# A nanobody against a heavy metal transport protein

The target is a heavy metal transport/detoxification protein from Propionibacteriaceae.

Target sequence: MKSKYVVTGMTCGHCVNHVTEEVSALPGVRKVKVKLDDGSMAITSAEPIDFDAIKAAVTEAGEDYQVQPA

Starting nanobody, numbered sequentially along the chain: QVQLVESGGGSVQAGGSLRLSCAASGKTSSIQTYGWFRQAPGKEREGVAALNRRGDRTYYADSVKGRFTVSLDNAKNTVYLQMNSLKPEDTALYYCAAAVYYGIELDEYEDYDYWGQGTQVTVSA

Predicted structure:
């Protein structure tokens, strides 16, 4: 299962690491690819992940970050 | 960028143990996943174990579960593979690998960005 999002508010490589860490901790996540230059985030998971859970994980990485479905 | 250097390989009799080390240097803060792979003569490279950058999520091939343990020493930027109860079938060239994206599945070695040169493990009957 692949899902795609756009994360805004990330300004450095540490931001990417924090988002990756929080999203990868969600149950069933197998892969997370986050890119700084365009804010894209691709998630591979066993089952669909509730968007509210993704928003919470991104907010945990940084309160100023926002995420929307791509 | 990132360099990976394996050590600890050698020859051992069946039932023995070896501990492999993989020292990472360079831009190691960008690494999200470490993995161990192996390739026996005449076979395709296969995943053995993987762990995330925090060292708290691990994954193992079924053939090594209960015998091998992967771990990370963040202070030394060194990944270890403790191999116990070794069998002749474990004979292979063992590679350390690292990826800048998170992914602990073992069947997609193409997702790994950096590779060591390999260390030979030989297990005799």
């Amino acid at each position: 299962m692949k899902s795609k999002y756009v994360v805004t508010g990330m300004t450095c490589g540490h931001c990417v690491n924090h988002v990756t860490e929080e999203v990868s901790a969600l149950p069933g996540v197998r892969k997370v690819k986050v890119k700084l230059d365009d804010g894209s985030m691709a998630i591979t998971s066993a089952e669909p992940i509730d968007f509210d859970a993704i928003k919470a994980a991104v907010t945990e990485a940084g309160e100023d970050y926002q995420v929307q479905p791509a | 960028q990132v360099q990976l250097v394996e050590s600890g390989g050698g020859s051992v009799q069946a039932g023995g143990s070896l501990r492999l080390s993989c020292a990472a240097s360079g831009k190691t803060s960008s690494i999200q996943t470490y993995g161990w792979f192996r390739q026996a003569p005449g076979k395709e490279r296969e995943g053995v174990a993987a762990l995330n950058r925090r060292g708290d999520r691990t994954y193992y091939a079924d053939s090594v579960k209960g015998r091998f343990t992967v771990s990370l020493d963040n202070a030394k930027n060194t990944v270890y593979l403790q191999m116990n109860s070794l069998k002749p079938e474990d004979t292979a060239l063992y590679y350390c690998a690292a990826a800048v994206y998170y992914g602990i599945e073992l069947d997609e070695y193409e997702d790994y960005d950096y590779w060591g040169q390999g260390t030979q493990v030989t297990v005799s009957a």

All structures and changes in binding described here are computational predictions, unconfirmed by measurement.

## The flanks of CDR3

The first variant carries Y101E. The binder's Tyr101, in CDR3, packs against Lys33 on a strand of the target. Predicted affinity decreases relative to the starting design, which remains the current lead. No reliable bound structure emerges, but the result suggests that an opposite charge is a poor substitute for an aromatic ring beside this lysine.

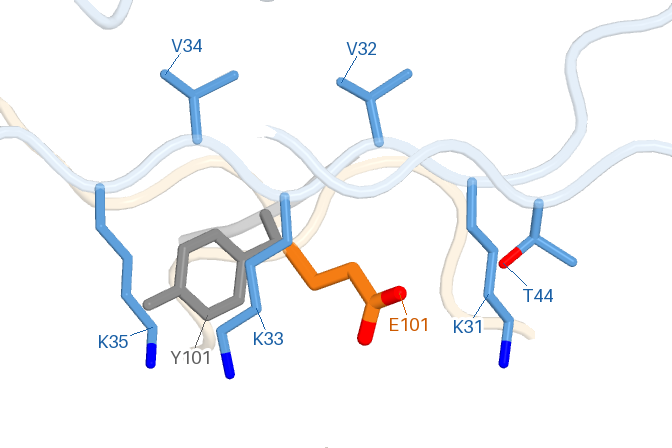
Y101E near target Lys31, Lys33 and Lys35, with the old side chain gray, the new one orange and target residues blue. Each close-up shows one of several predicted models, with close polar atoms joined by dashes; the text follows the consensus of the predictions, so the two can differ.

D113Q replaces a CDR3 aspartate that has no lasting contact with the target. It renders the binder far more potent in the prediction, and the variant becomes the current lead. Gln113 also stays clear of the target. Elsewhere, the binder's Arg54 gains hydrogen bonds to target Glu21 and Ser24, while its Gln32, Arg57 and Glu105 lose contacts. The effect is presumably indirect, perhaps through loop shape or net charge.

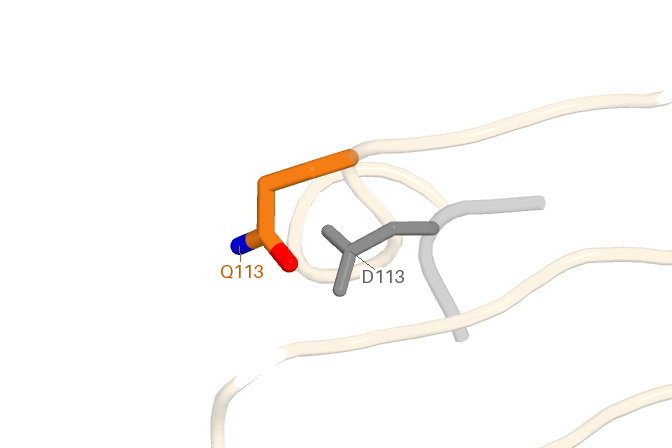
D113Q, with no target residue near enough to be drawn.

## CDR1 and the middle of CDR3

The next variant combines S29F, Y102F and G103N. In CDR1, Ser29 grazes target Asn17. In CDR3, Tyr102 lies against target Ser24, Arg30, Lys31 and Val32, sharing a backbone hydrogen bond with Val32, while Gly103 only brushes Arg30 and Lys31. The resulting binder is predicted to grip more firmly than the current lead, and all three replacements carry forward.

Phe29 hydrogen-bonds through its backbone to target Asn17, Phe102 adds packing on target Val29, and Asn103 rests on target Lys31. The binder's Gln32 and Arg57 regain hydrogen bonds as Arg54 loses its own. Closer packing may help, but this variant cannot apportion the credit.

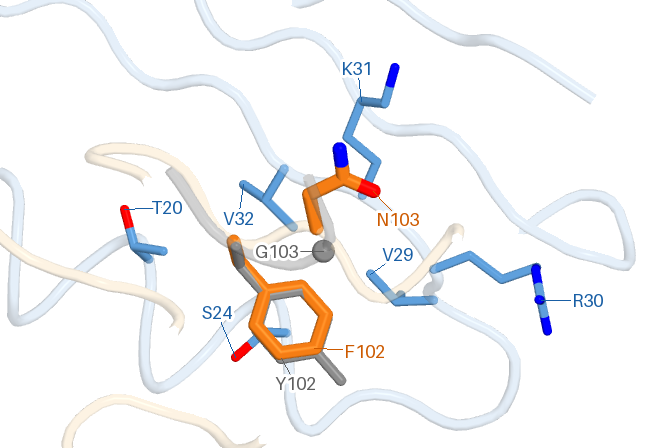
Y102F and G103N beside target Ser24 and Val29 through Val32.

D111Y replaces a CDR3 aspartate that forms a salt bridge with target Lys31. In this variant, the binder's modelled hold is much weaker, so Asp111 stays. Tyr111 scarcely reaches the lysine, and the binder's Glu105 loses its bridge to target Arg30. A neutral ring probably cannot stand in for a carboxylate on this positively charged strand.

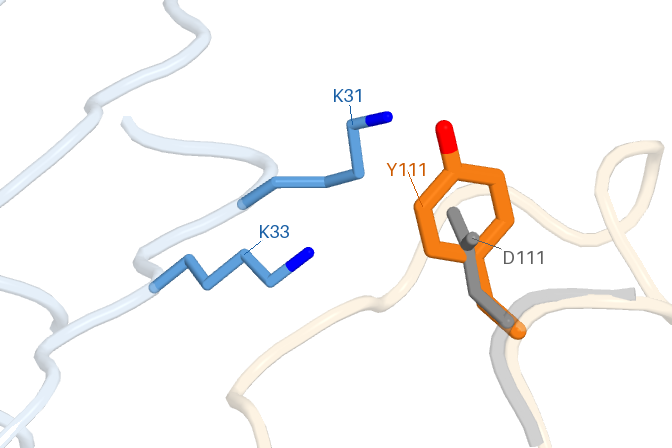
D111Y beside target Lys31 and Lys33.

E108D shortens another CDR3 acid that pairs with target Lys31. Computed affinity increases over the current lead, and this variant takes its place. Asp108 keeps the salt bridge, and the binder's Arg54 gains one with target Glu21. With one methylene fewer, aspartate may make the same pairing at a lower cost in flexibility.

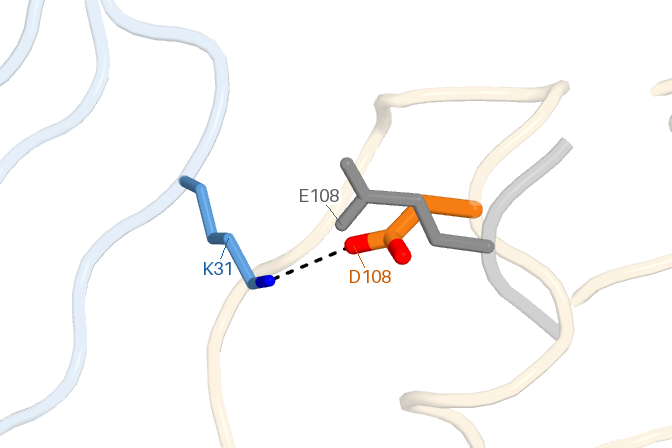
E108D beside target Lys31.

N103F puts an aromatic ring where the binder's Asn103 packs on target Lys31. The replacement renders the binder much less potent in the model and is dropped. Phe103 still touches Lys31, but in CDR2, Arg54 loses its bridge to target Glu21 and Arg57 loses contacts with target Ser24. The bulky ring may shift how the whole binder sits.

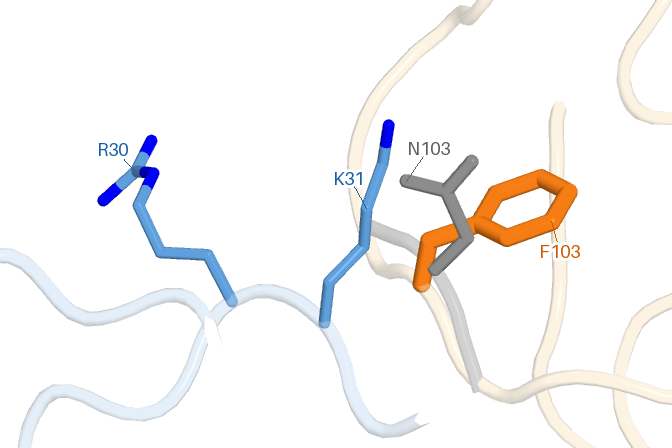
N103F beside target Arg30 and Lys31.

E105P removes a CDR3 glutamate that packs against target Arg30 and pairs with its charge. This yields a binder expected to grip far less firmly than the current lead, which stands. The complex cannot be modelled with confidence. Proline lacks the charge and constrains the backbone, and either could be responsible.

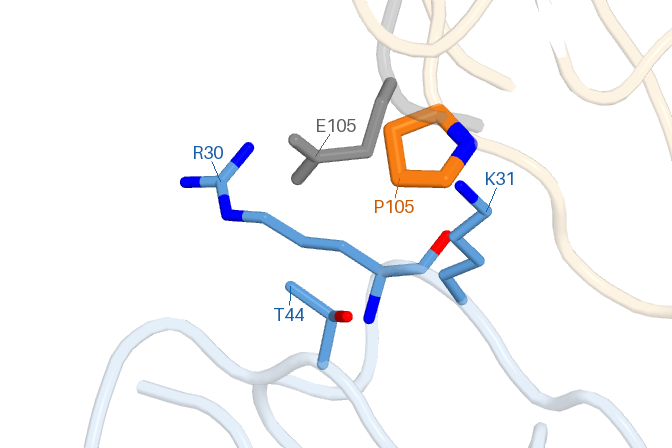
E105P near target Arg30, Lys31 and Thr44, with the variant overlaid on the earlier design's pose.

Y101E now appears in the current lead, where Tyr101 still packs on target Lys33. The variant's predicted hold is weaker, and tyrosine is retained. Glu101 lies against Lys33 without forming a salt bridge, while the binder's Asp111 loses its bridge to that lysine. Having lost ground in both backgrounds, glutamate seems to suit this position less than a broad ring that can support the lysine's aliphatic stem.

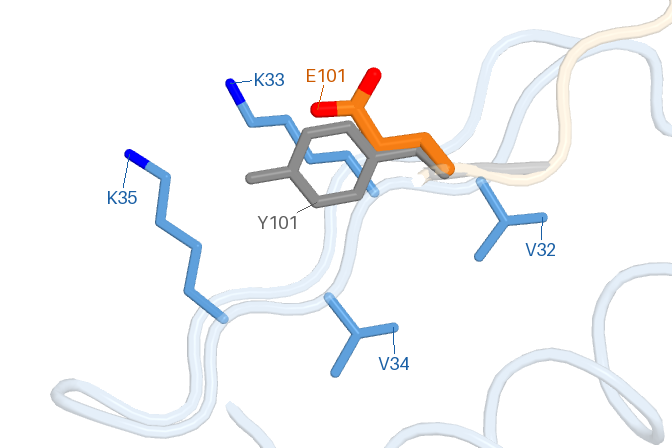
Y101E beside target Val32 through Lys35.

## CDR2 and the acids of CDR3

R53L, R54N and D108K come together. In CDR2, Arg53 packs on target Asn17 and Arg54 bridges to target Glu21, both on a helix. In CDR3, Asp108 pairs with target Lys31. Predicted affinity falls sharply against the current lead, and none of the three is kept. Leu53 and Lys108 make no lasting contact, Asn54 hardly meets Glu21, and the binder's Asp111 loses its bridge to target Lys33. Lost charge complementarity is the likely cause, though the individual effects cannot be separated.

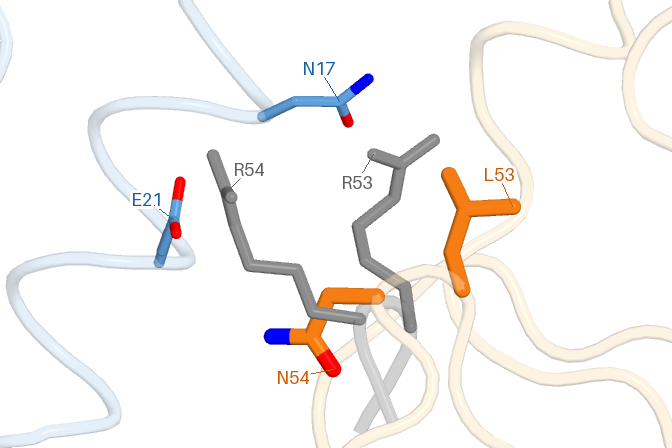
R53L and R54N beside target Asn17 and Glu21.

The next variant combines F102L, N103D and E105S. The binder's Phe102 covers target Ser24 and Val29 through Val32, Asn103 rests on Lys31, and Glu105 pairs with Arg30. Together the replacements make the binder far less potent by prediction, so the current lead stands.

Leu102 keeps the backbone bond to target Val32 but no longer packs on Val29 or Arg30. Asp103 and Ser105 both touch target Lys31, and the bridge to Arg30 is gone. The binder's Arg57 also loses helix contacts. New contacts from its Phe29 to target Asn17 and its Asp107 to target Lys31 apparently do not compensate.

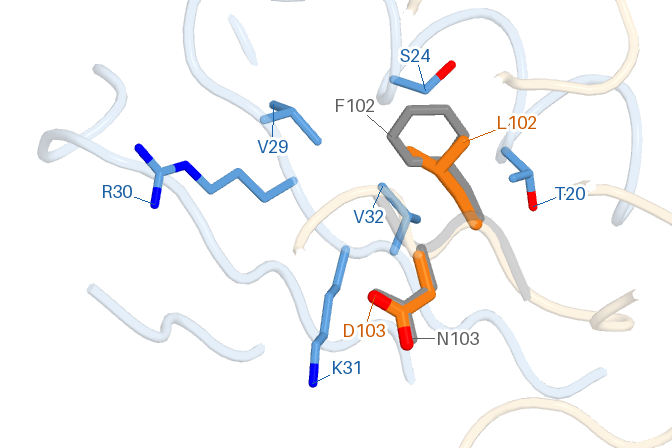
F102L and N103D beside target Ser24 and Val29 through Val32.

R57D, E105R and D111Y reverse two charges and remove a third. The binder's Arg57 hydrogen-bonds to target Ser24 and packs on Ser24 and Ala25, Glu105 pairs with target Arg30, and Asp111 pairs with target Lys31 and Lys33. The variant is predicted to grip much less firmly than the current lead and is discarded. No dependable bound structure is obtained. D111Y is already costly alone, so the result says little about the other two, although Arg105 could be repelled by target Arg30.

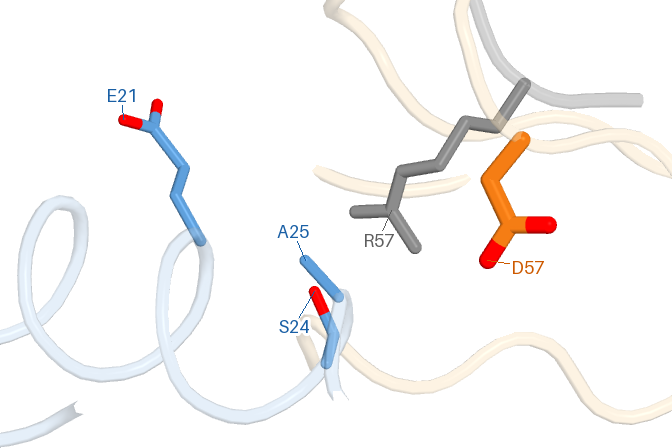
R57D near target Glu21, Ser24 and Ala25, with the variant overlaid on the earlier design's pose.

## CDR3 along the strand edge

N103E introduces an acid where the binder's Asn103 packs on target Lys31. The computed hold is much weaker, and asparagine stays. Glu103 touches the lysine but forms no salt bridge. The binder's Arg57 gives up packing on target Ser24 and Ala25 and gains a hydrogen bond to the backbone of target Val29. Taken with the phenylalanine and aspartate variants, this suggests a preference for a small, neutral side chain.

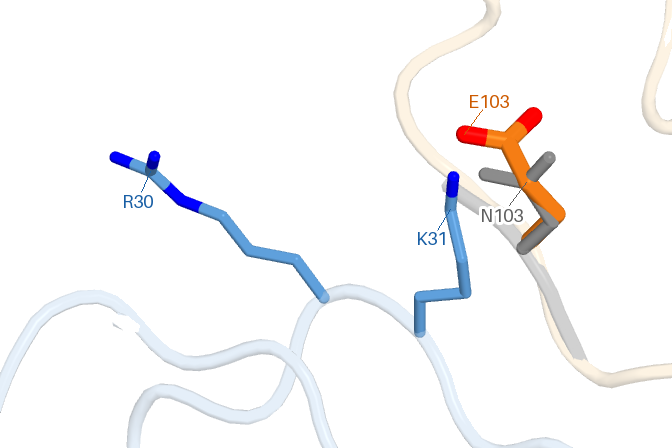
N103E beside target Arg30 and Lys31.

F102Y, E105D and D108E are all conservative replacements. The binder's Phe102 packs on a patch that includes target Val29, while Glu105 and Asp108 pair with target Arg30 and Lys31, respectively. Predicted affinity decreases relative to the current lead, which is retained. Both salt bridges survive, but Tyr102 misses Val29. Since two replacements undo changes from earlier improved variants, the loss cannot be pinned on Asp105.

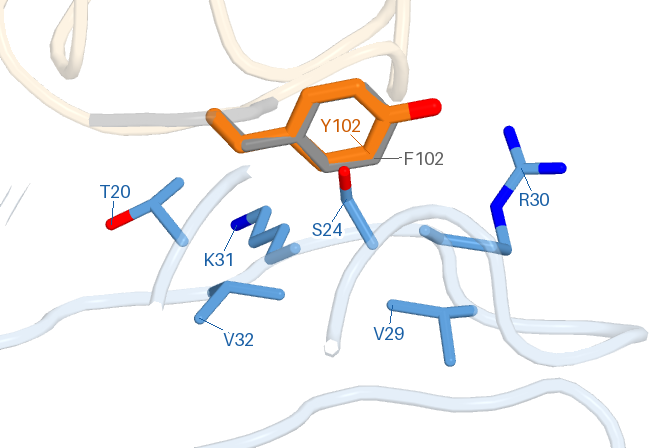
F102Y beside target Ser24 and Val29 through Val32.

I104Q replaces a CDR3 isoleucine that packs on target Arg30 and shares a backbone hydrogen bond with it. It renders the binder far less potent in the model and is not kept. Gln104 preserves both interactions, although the binder's Arg57 stops packing on target Ser24 and Ala25. The local contacts do not explain so large a loss.

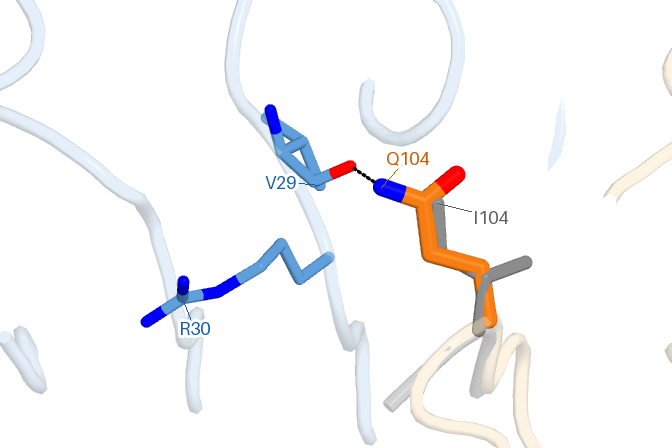
I104Q beside target Val29 and Arg30.

F102Y on its own adds a hydroxyl to the binder's ring that lies against target Ser24 and Val29 through Val32. This yields a binder expected to grip less firmly than the current lead, so Phe102 stays. Tyr102 keeps the backbone bond to target Val32 but again misses Val29, and the binder's Arg57 no longer packs on target Ser24. The hydroxyl probably keeps the ring from settling against the nonpolar Val29.

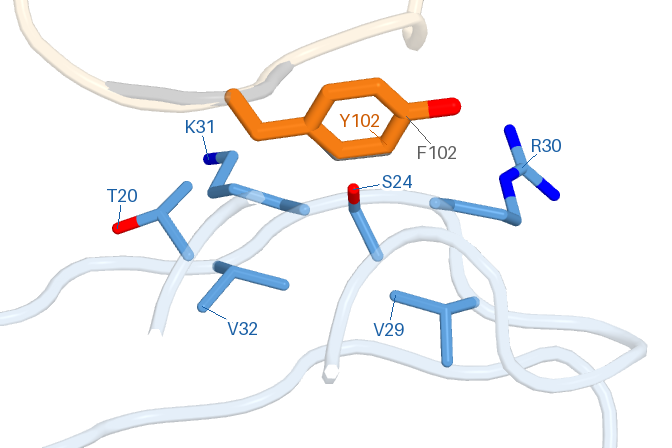
F102Y alone, near target Thr20, Ser24 and Val29 through Val32.

I104L swaps the binder's Ile104, with its packing and backbone bond to target Arg30, for an isomer. The variant's predicted hold is far weaker, and the current lead stands. Leu104 loses the backbone bond and only skims Arg30, while the binder's Arg57 loses contacts with target Ser24 and Ala25. Neither leucine nor glutamine is branched at the beta carbon, so isoleucine's shape may be what steadies this stretch of loop.

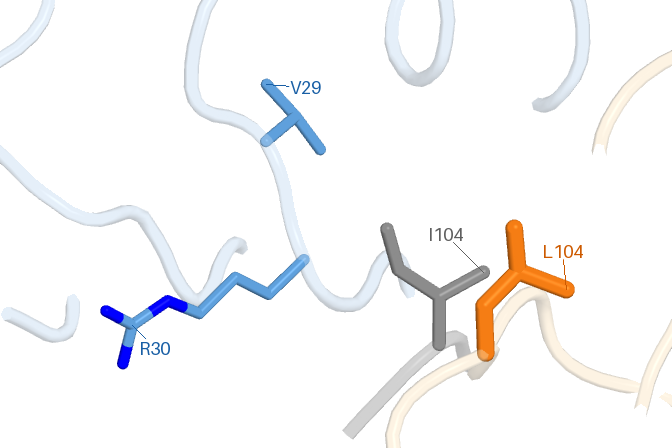
I104L beside target Val29 and Arg30.

## What the target wants

The best design overall carries S29F, Y102F, G103N, E108D and D113Q. It has a confidently modelled interface and is predicted to bind far better than the starting design.

Final sequence: QVQLVESGGGSVQAGGSLRLSCAASGKTFSIQTYGWFRQAPGKEREGVAALNRRGDRTYYADSVKGRFTVSLDNAKNTVYLQMNSLKPEDTALYYCAAAVYFNIELDDYEDYQYWGQGTQVTVSA

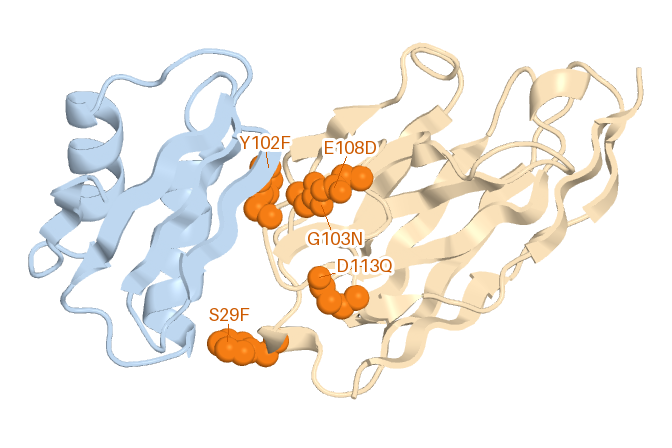
The final complex, with the target pale blue, the binder pale orange and the side chains that differ from the start as orange spheres.

The predictions favor a CDR3 that lies along the target's strand, with backbone hydrogen bonds from Phe102 to target Val32 and from Ile104 to target Arg30. They prefer tyrosine at binder position 101, phenylalanine at 102, a small neutral residue such as asparagine at 103, and beta-branched isoleucine at 104. Around this core, the binder's Glu105, Asp108 and Asp111 complement the target's positive Arg30, Lys31 and Lys33. Away from the contact surface, glutamine is favored over aspartate at binder position 113.

On the target's helix, the favored design keeps its CDR2 arginines: Arg53 against Asn17, Arg54 against Glu21, and Arg57 against Ser24 and Ala25. In CDR1, Gln32 hydrogen-bonds to target Asn17 and Phe29 packs on target Gly13 and His14. None of these binder positions is tested alone, so their requirements are less certain.

The predictions disfavor removing the acids that already form salt bridges, and also adding glutamate at binder position 101 or 103 simply because a lysine is nearby. They also argue against a bulky ring at 103, proline at 105, and even modest changes to Phe102 or Ile104.